Fitting a minibinder around a tryptophan

A tryptophan sits amid the mostly helical, largely hydrophobic site on our target, a bacterial HTH-type transcriptional regulator. A 94-residue minibinder meets it with two helices. Every structure and outcome here is a computed prediction, with no laboratory measurement behind it.

Target: MSNSSRRAAAARLLKSAALFAALGDGTRLEIVAKLADGSQQSITQLTAGADVTRQAITKHLHVLETAGIVQSTKRGRETLFALQPRSLEEAQRALAAIAVQWDAALGRLKTFVEE

Starting binder: SNAAKKLVREIFAEKARKGAKLQKELLRSGKIKNVKAFRKRLRGMFIKNSLSTAAVLGVDPFEDGILDNALDFLDDLLDEVEDEVDRERRRRNQ

Structure prediction before any mutation:
Amino acid sequence: MSNSSRRAAAARLLKSAALFAALGDGTRLEIVAKLADGSQQSITQLTAGADVTRQAITKHLHVLETAGIVQSTKRGRETLFALQPRSLEEAQRALAAIAVQWDAALGRLKTFVEE
Amino acid sequence: SNAAKKLVREIFAEKARKGAKLQKELLRSGKIKNVKAFRKRLRGMFIKNSLSTAAVLGVDPFEDGILDNALDFLDDLLDEVEDEVDRERRRRNQ
């Protein structure tokens, strides 16, 4: 029995929950989509064409940054935002794991009655 | 968040359909000896995996009827499956 393993599993779950909470907003998903090509963009660029204010974009970027989905870098007087691709890969793995978990559970039910 | 809750509801609906499809296949093949017992096991599995899914996605499954509505939907699907298979058997057996 490993307390270290339980703490690691709990930490991964909390990180996963925080990740999906941050992605659970239409405006934040649009920001992620704008950054999906790997570009670094300013708040001004991310606000262009958006249905919300610059102030709202700034708040959304803070949520995404706190969740580890974006990171900021200073270039001169500008702050530029880019995706952290590892966080999106982690979201993809979590969704795949959900699907595998359900399929395995259904498979156990099938095996149980076929025996 | 509303988007995360919507995703969870969609996942639960999809998995309820998969569960009902499995029950139908096993009923049609004659492999289920006790329908009530199988249904209880399927429902228990559904609850357990729904809680795990909600936790991964950061959603409280006890809010807004998320889990309860999914269980009602599962129960409705299983009722439909059982009625359908019963009707098929009556048509084949004089």

That tryptophan is the target's W102. Each round makes swaps in the working design, the best binder so far, which is replaced only when a variant does better.

Problem: Would a K15->Q variant bind better or worse than the working design?

Solution: Neither; the prediction is about the same. On the binder's first helix, lysine rests against the target's W102. Glutamine keeps that contact and adds a hydrogen bond involving the backbone, to no evident benefit. K15 stays.

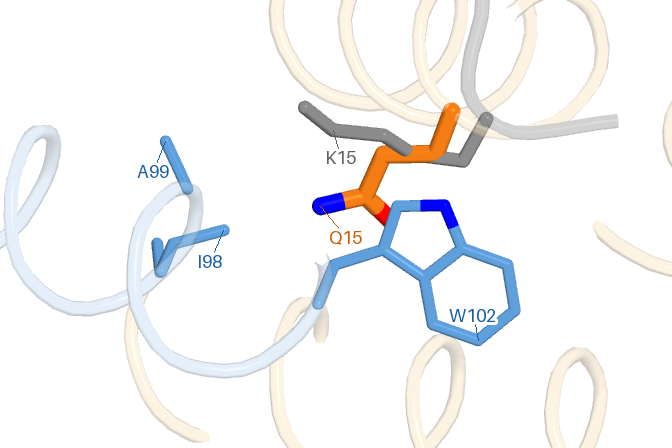
K15->Q beside the target's I98 and W102, with the old side chain gray, the new one orange and target residues blue. Here and below, any dashes link polar atoms that lie close in one sampled model; a bond that most other predictions lack is treated as absent in the text.

Problem: Is the binder improved by T53->I/L57->M?

Solution: It appears not; predicted binding worsens. On the second helix, isoleucine still touches the target's I98 but cannot make threonine's hydrogen bond to W102. Methionine keeps leucine's contact with the target's F20 but loses I98. Either could be responsible.

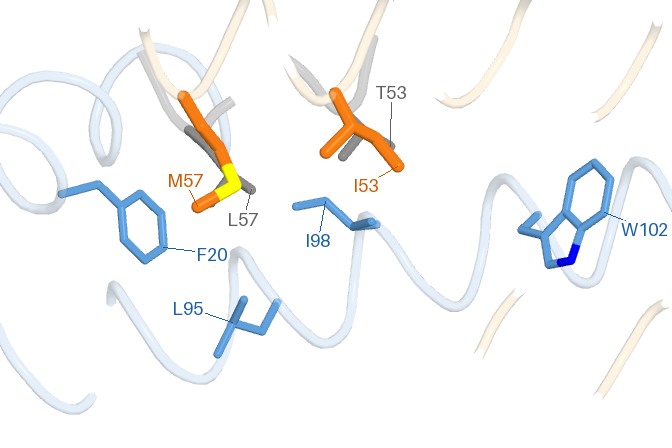
T53->I/L57->M with the target's F20, I98 and W102.

Problem: What happens to binding with T53->I alone?

Solution: It is predicted to decrease, so this swap is harmful by itself. The bond to the target's W102 again disappears, as does one from the binder's V56 to the target's S16. A small, hydroxyl-bearing side chain seems to fit better here.

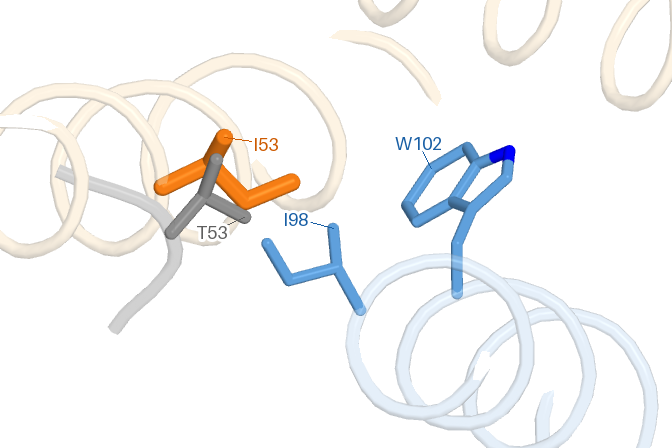
T53->I with the target's I98 and W102.

Problem: How does N49->S affect complex formation?

Solution: It is predicted to be unaffected. The shorter serine, on the second helix, still meets the target's W102 but gives up asparagine's hydrogen bond to Q101, which therefore looks dispensable. N49 stays.

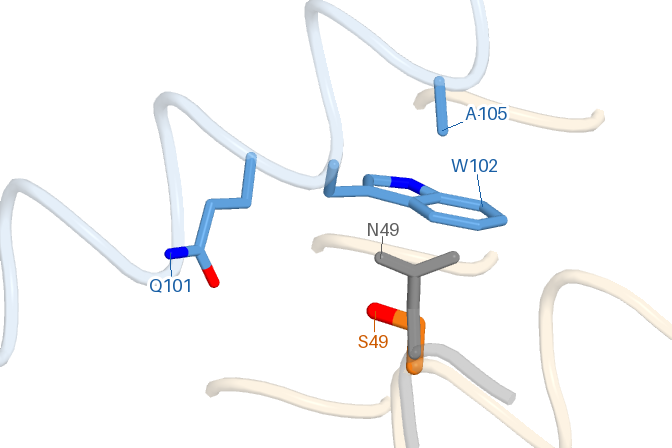
N49->S with the target's Q101 and W102.

Problem: What is the expected outcome of A3->V?

Solution: Binding is likely improved. At the start of the first helix, alanine touches the target's loop residue G24. Valine also reaches L29, plausibly burying more hydrophobic surface. V3 joins the working design.

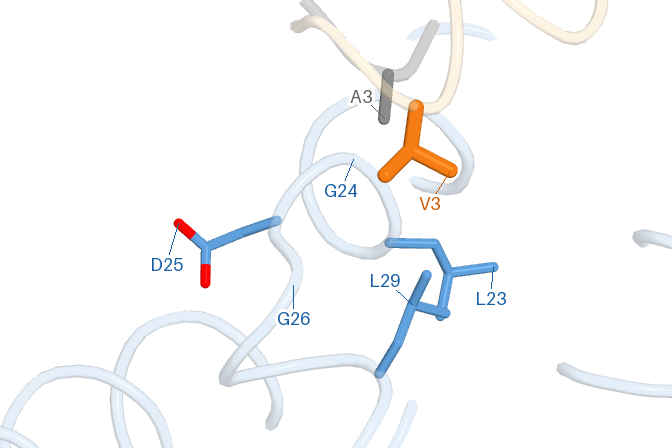
A3->V with the target's G24, D25 and L29.

Problem: Would R41->V/F46->T bind better or worse?

Solution: Worse; predicted binding drops. On the second helix, arginine's long chain lies against the target's L109 and F112, and phenylalanine against W102. The shorter replacements only graze L109 and W102. Lost packing is a likely cause, though the swaps' shares are unknown.

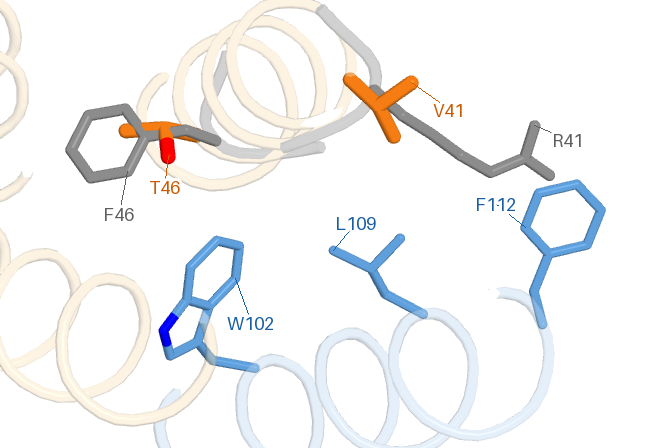
R41->V/F46->T with the target's W102, L109 and F112.

Problem: Does I11->L/L22->V improve the binder?

Solution: Apparently not; modelled binding weakens. Both sit on the first helix. Isoleucine 11 brushes the target's I98 and W102, while leucine there makes no lasting contact. V22 retains the target's L106 and K110, so the contacts leave the drop largely unexplained.

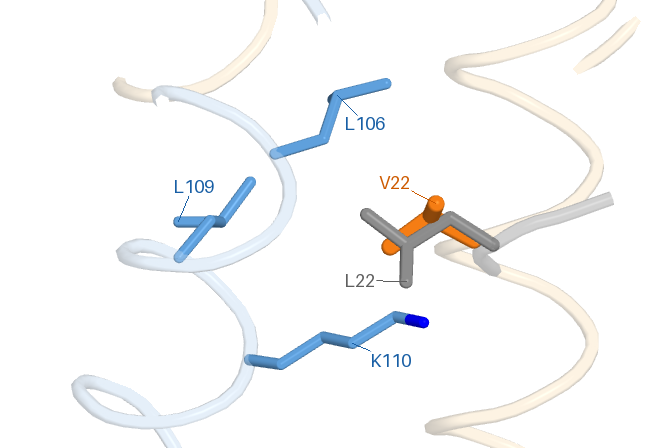
L22->V with the target's L106, L109 and K110.

Problem: Suppose we introduce A4->N/K15->Q. What happens?

Solution: Predicted binding increases. Alanine only skims the target's G24, whereas asparagine rests on F20 and hydrogen-bonds to its backbone, a natural job for an amide. Q15 again adds its bond to the target's W102, while the binder's V3 loses the target's L29. The earlier neutral result for Q15 hints that N4 matters, but N4 is untested alone. Both carry forward.

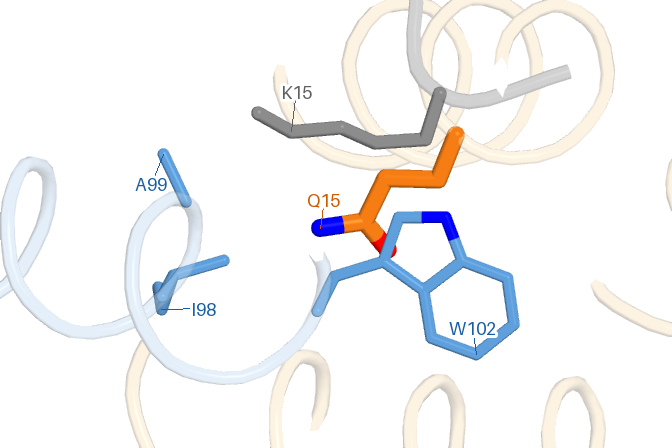
K15->Q with the target's I98, A99 and W102.

Problem: What does V3->T/L22->G do to complex formation?

Solution: It is predicted to be disfavoured. Threonine keeps the target's G24 but loses D25, which valine now touches. Glycine abandons leucine's contacts with the target's L106, L109 and K110, and may also loosen the helix. Neither effect is isolated.

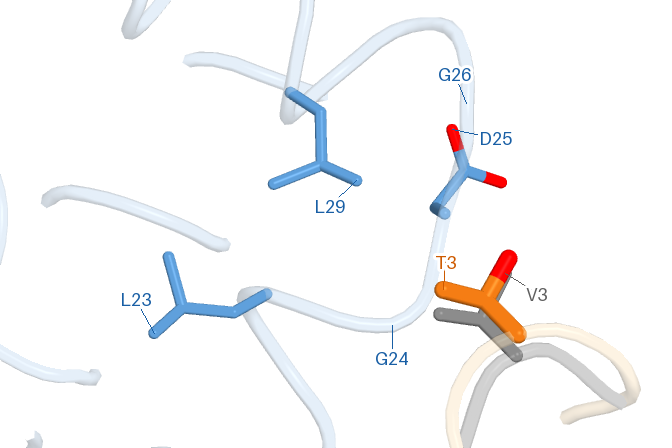
V3->T with the target's G24, D25 and L29.

Problem: What should we expect from M45->D/V56->T?

Solution: Binding is likely comparable. On the second helix, methionine nestles against the target's W102, A105 and L109, which aspartate hardly reaches. Threonine, shaped like valine, preserves the I98 contact and S16 hydrogen bond. The contacts don't explain why trading hydrophobic packing for a charge costs so little. Neither swap is kept.

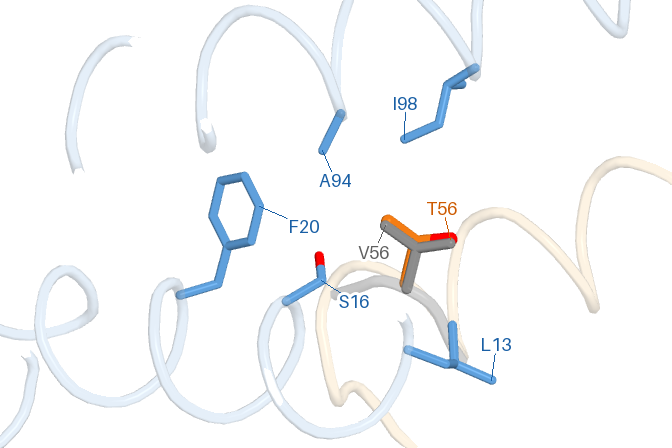
V56->T with the target's L13, S16 and I98.

Problem: Is R41->H/L42->F a stronger or weaker binder?

Solution: Neither, by prediction. Histidine covers the target's L109 and F112 as arginine does, suggesting that reach matters more than charge. Phenylalanine keeps leucine's contact with L109 but loses W102. The working design stands.

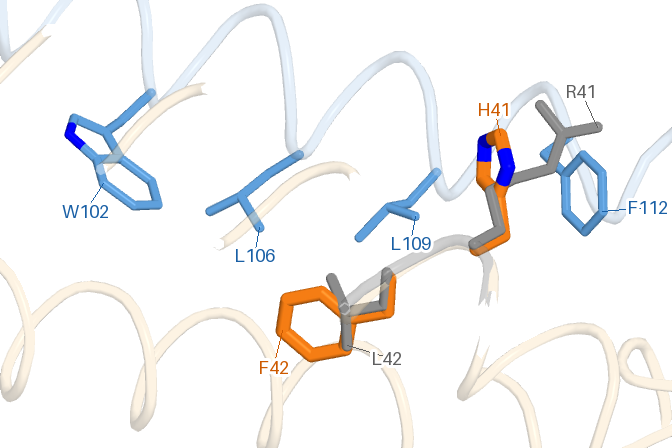
R41->H/L42->F with the target's W102, L109 and F112.

Problem: Is the binder improved by G19->F/T53->I?

Solution: It appears not; predicted binding worsens sharply. On the first helix, phenylalanine presses against the target's W102, L106 and L109, where glycine made little contact. I53 adds W102 to threonine's I98 contact. Yet the binder's Q15 loses its bond to the target's W102, and its K18 loses a salt bridge to the target's D103. Crowding seems plausible, although T53->I has already hurt alone.

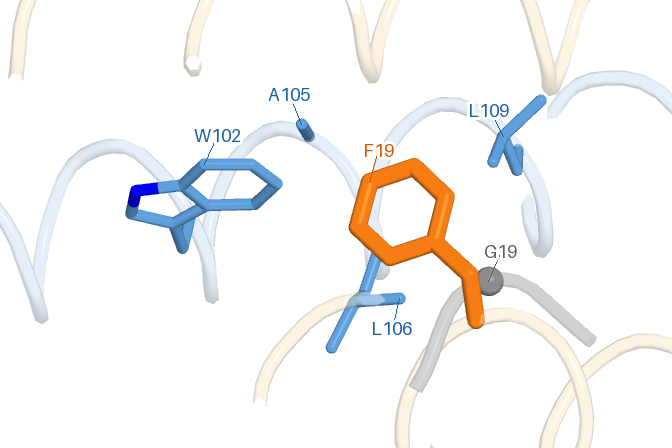
G19->F with the target's W102, L106 and L109.

Problem: What happens to binding with N49->S/L57->I?

Solution: It is predicted to increase. Serine touches the target's W102, as asparagine does. Isoleucine keeps the target's F20 and lets go of I98, while the binder's L7 now reaches F20 too. A better fit around that ring may help, but I57 is untested alone. Both enter the working design.

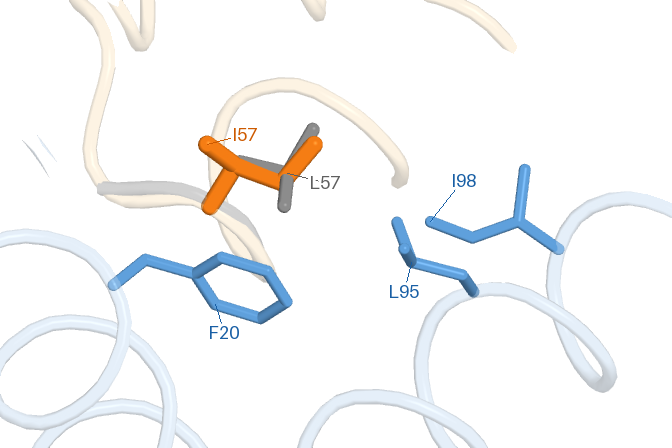
L57->I with the target's F20, L95 and I98.

Problem: How does M45->L/F46->M affect complex formation?

Solution: The prediction shows little effect. Leucine holds the target's W102 and L109 but loses A105 and L106, and methionine replaces phenylalanine against W102. Both remain hydrophobic, which may be enough. Neither is kept.

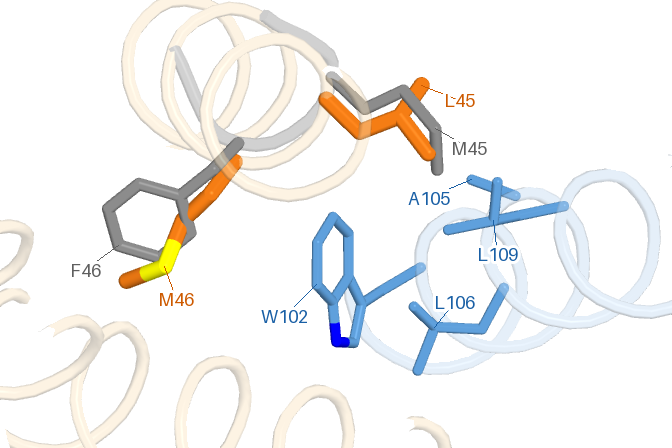
M45->L/F46->M with the target's W102, A105, L106 and L109.

Problem: What is the expected outcome of S1->D/M45->W?

Solution: Binding is likely much impaired. At the binder's tip, aspartate, like serine, hydrogen-bonds to the backbone of the target's G24. Tryptophan bonds to the backbone of the target's W102 but loses methionine's packing on W102 and L109, and the binder's Q15 and K18 lose W102 too. Since smaller residues at 45 were tolerated, bulk is a suspect, though D1 may contribute.

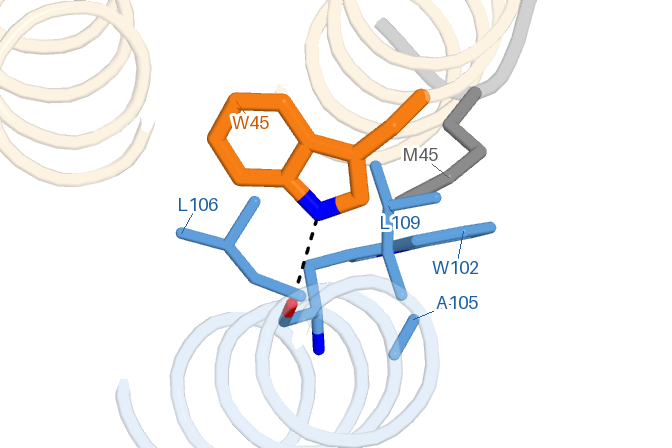
M45->W with the target's W102, A105, L106 and L109.

Problem: Would I32->Y/I57->F bind better or worse?

Solution: Worse; computed binding drops. In the binder's loop, tyrosine skims the target's V113 just as isoleucine does. F57 adds the target's L95 and I98 to its F20 contact, but the binder's N4 and L7 stop packing against F20. The larger ring may displace them, though Y32 cannot be excluded.

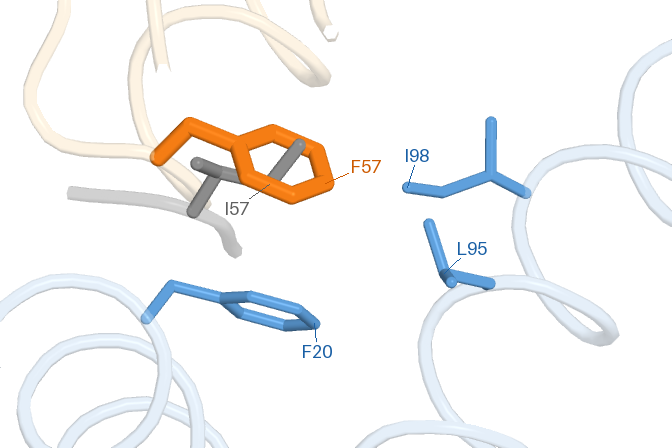
I57->F with the target's F20, L95 and I98.

The best design overall comes from round 13 and carries A3->V/A4->N/K15->Q/N49->S/L57->I. It is predicted to bind far better than the starting binder, with a confidently modelled interface.

Final binder: SNVNKKLVREIFAEQARKGAKLQKELLRSGKIKNVKAFRKRLRGMFIKSSLSTAAVIGVDPFEDGILDNALDFLDDLLDEVEDEVDRERRRRNQ

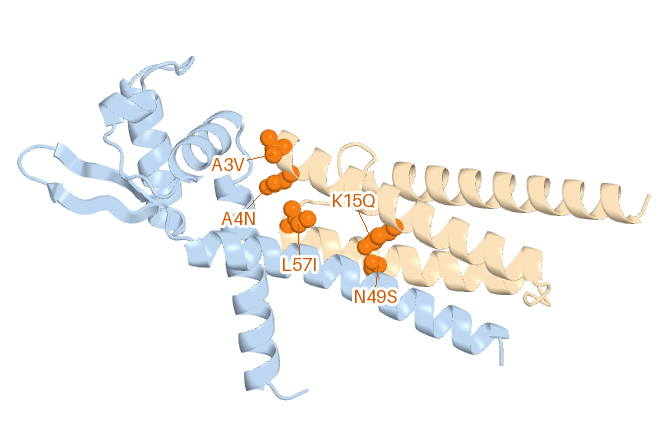
The final complex, with the target pale blue, the binder pale orange and side chains that differ from the start as orange spheres.

So what does this target want? The predictions favor surrounding its W102 with the binder's Q15, K18, L42, M45, F46 and S49, with some freedom of choice at 15, 45 and 49. Along the rest of that target helix, they favor leucine at binder position 22, a side chain long enough to reach the target's F112 at 41, and small, polar threonine at 53. The binder's L26 and F38 cover the target's V113, while its K18 and E25 pair with the target's D103 and K110.

Near the target's F20 and G24 loop, the predictions favor a compact hydrophobe at binder position 3, asparagine at 4 and isoleucine at 57, the last two supported only in paired swaps. The clearest thing to avoid is isoleucine at 53. Paired swaps also caution against shrinking 22, shortening 41 and 46 together, or placing large aromatics at 19, 45 or 57, where new contacts come with losses for their neighbours.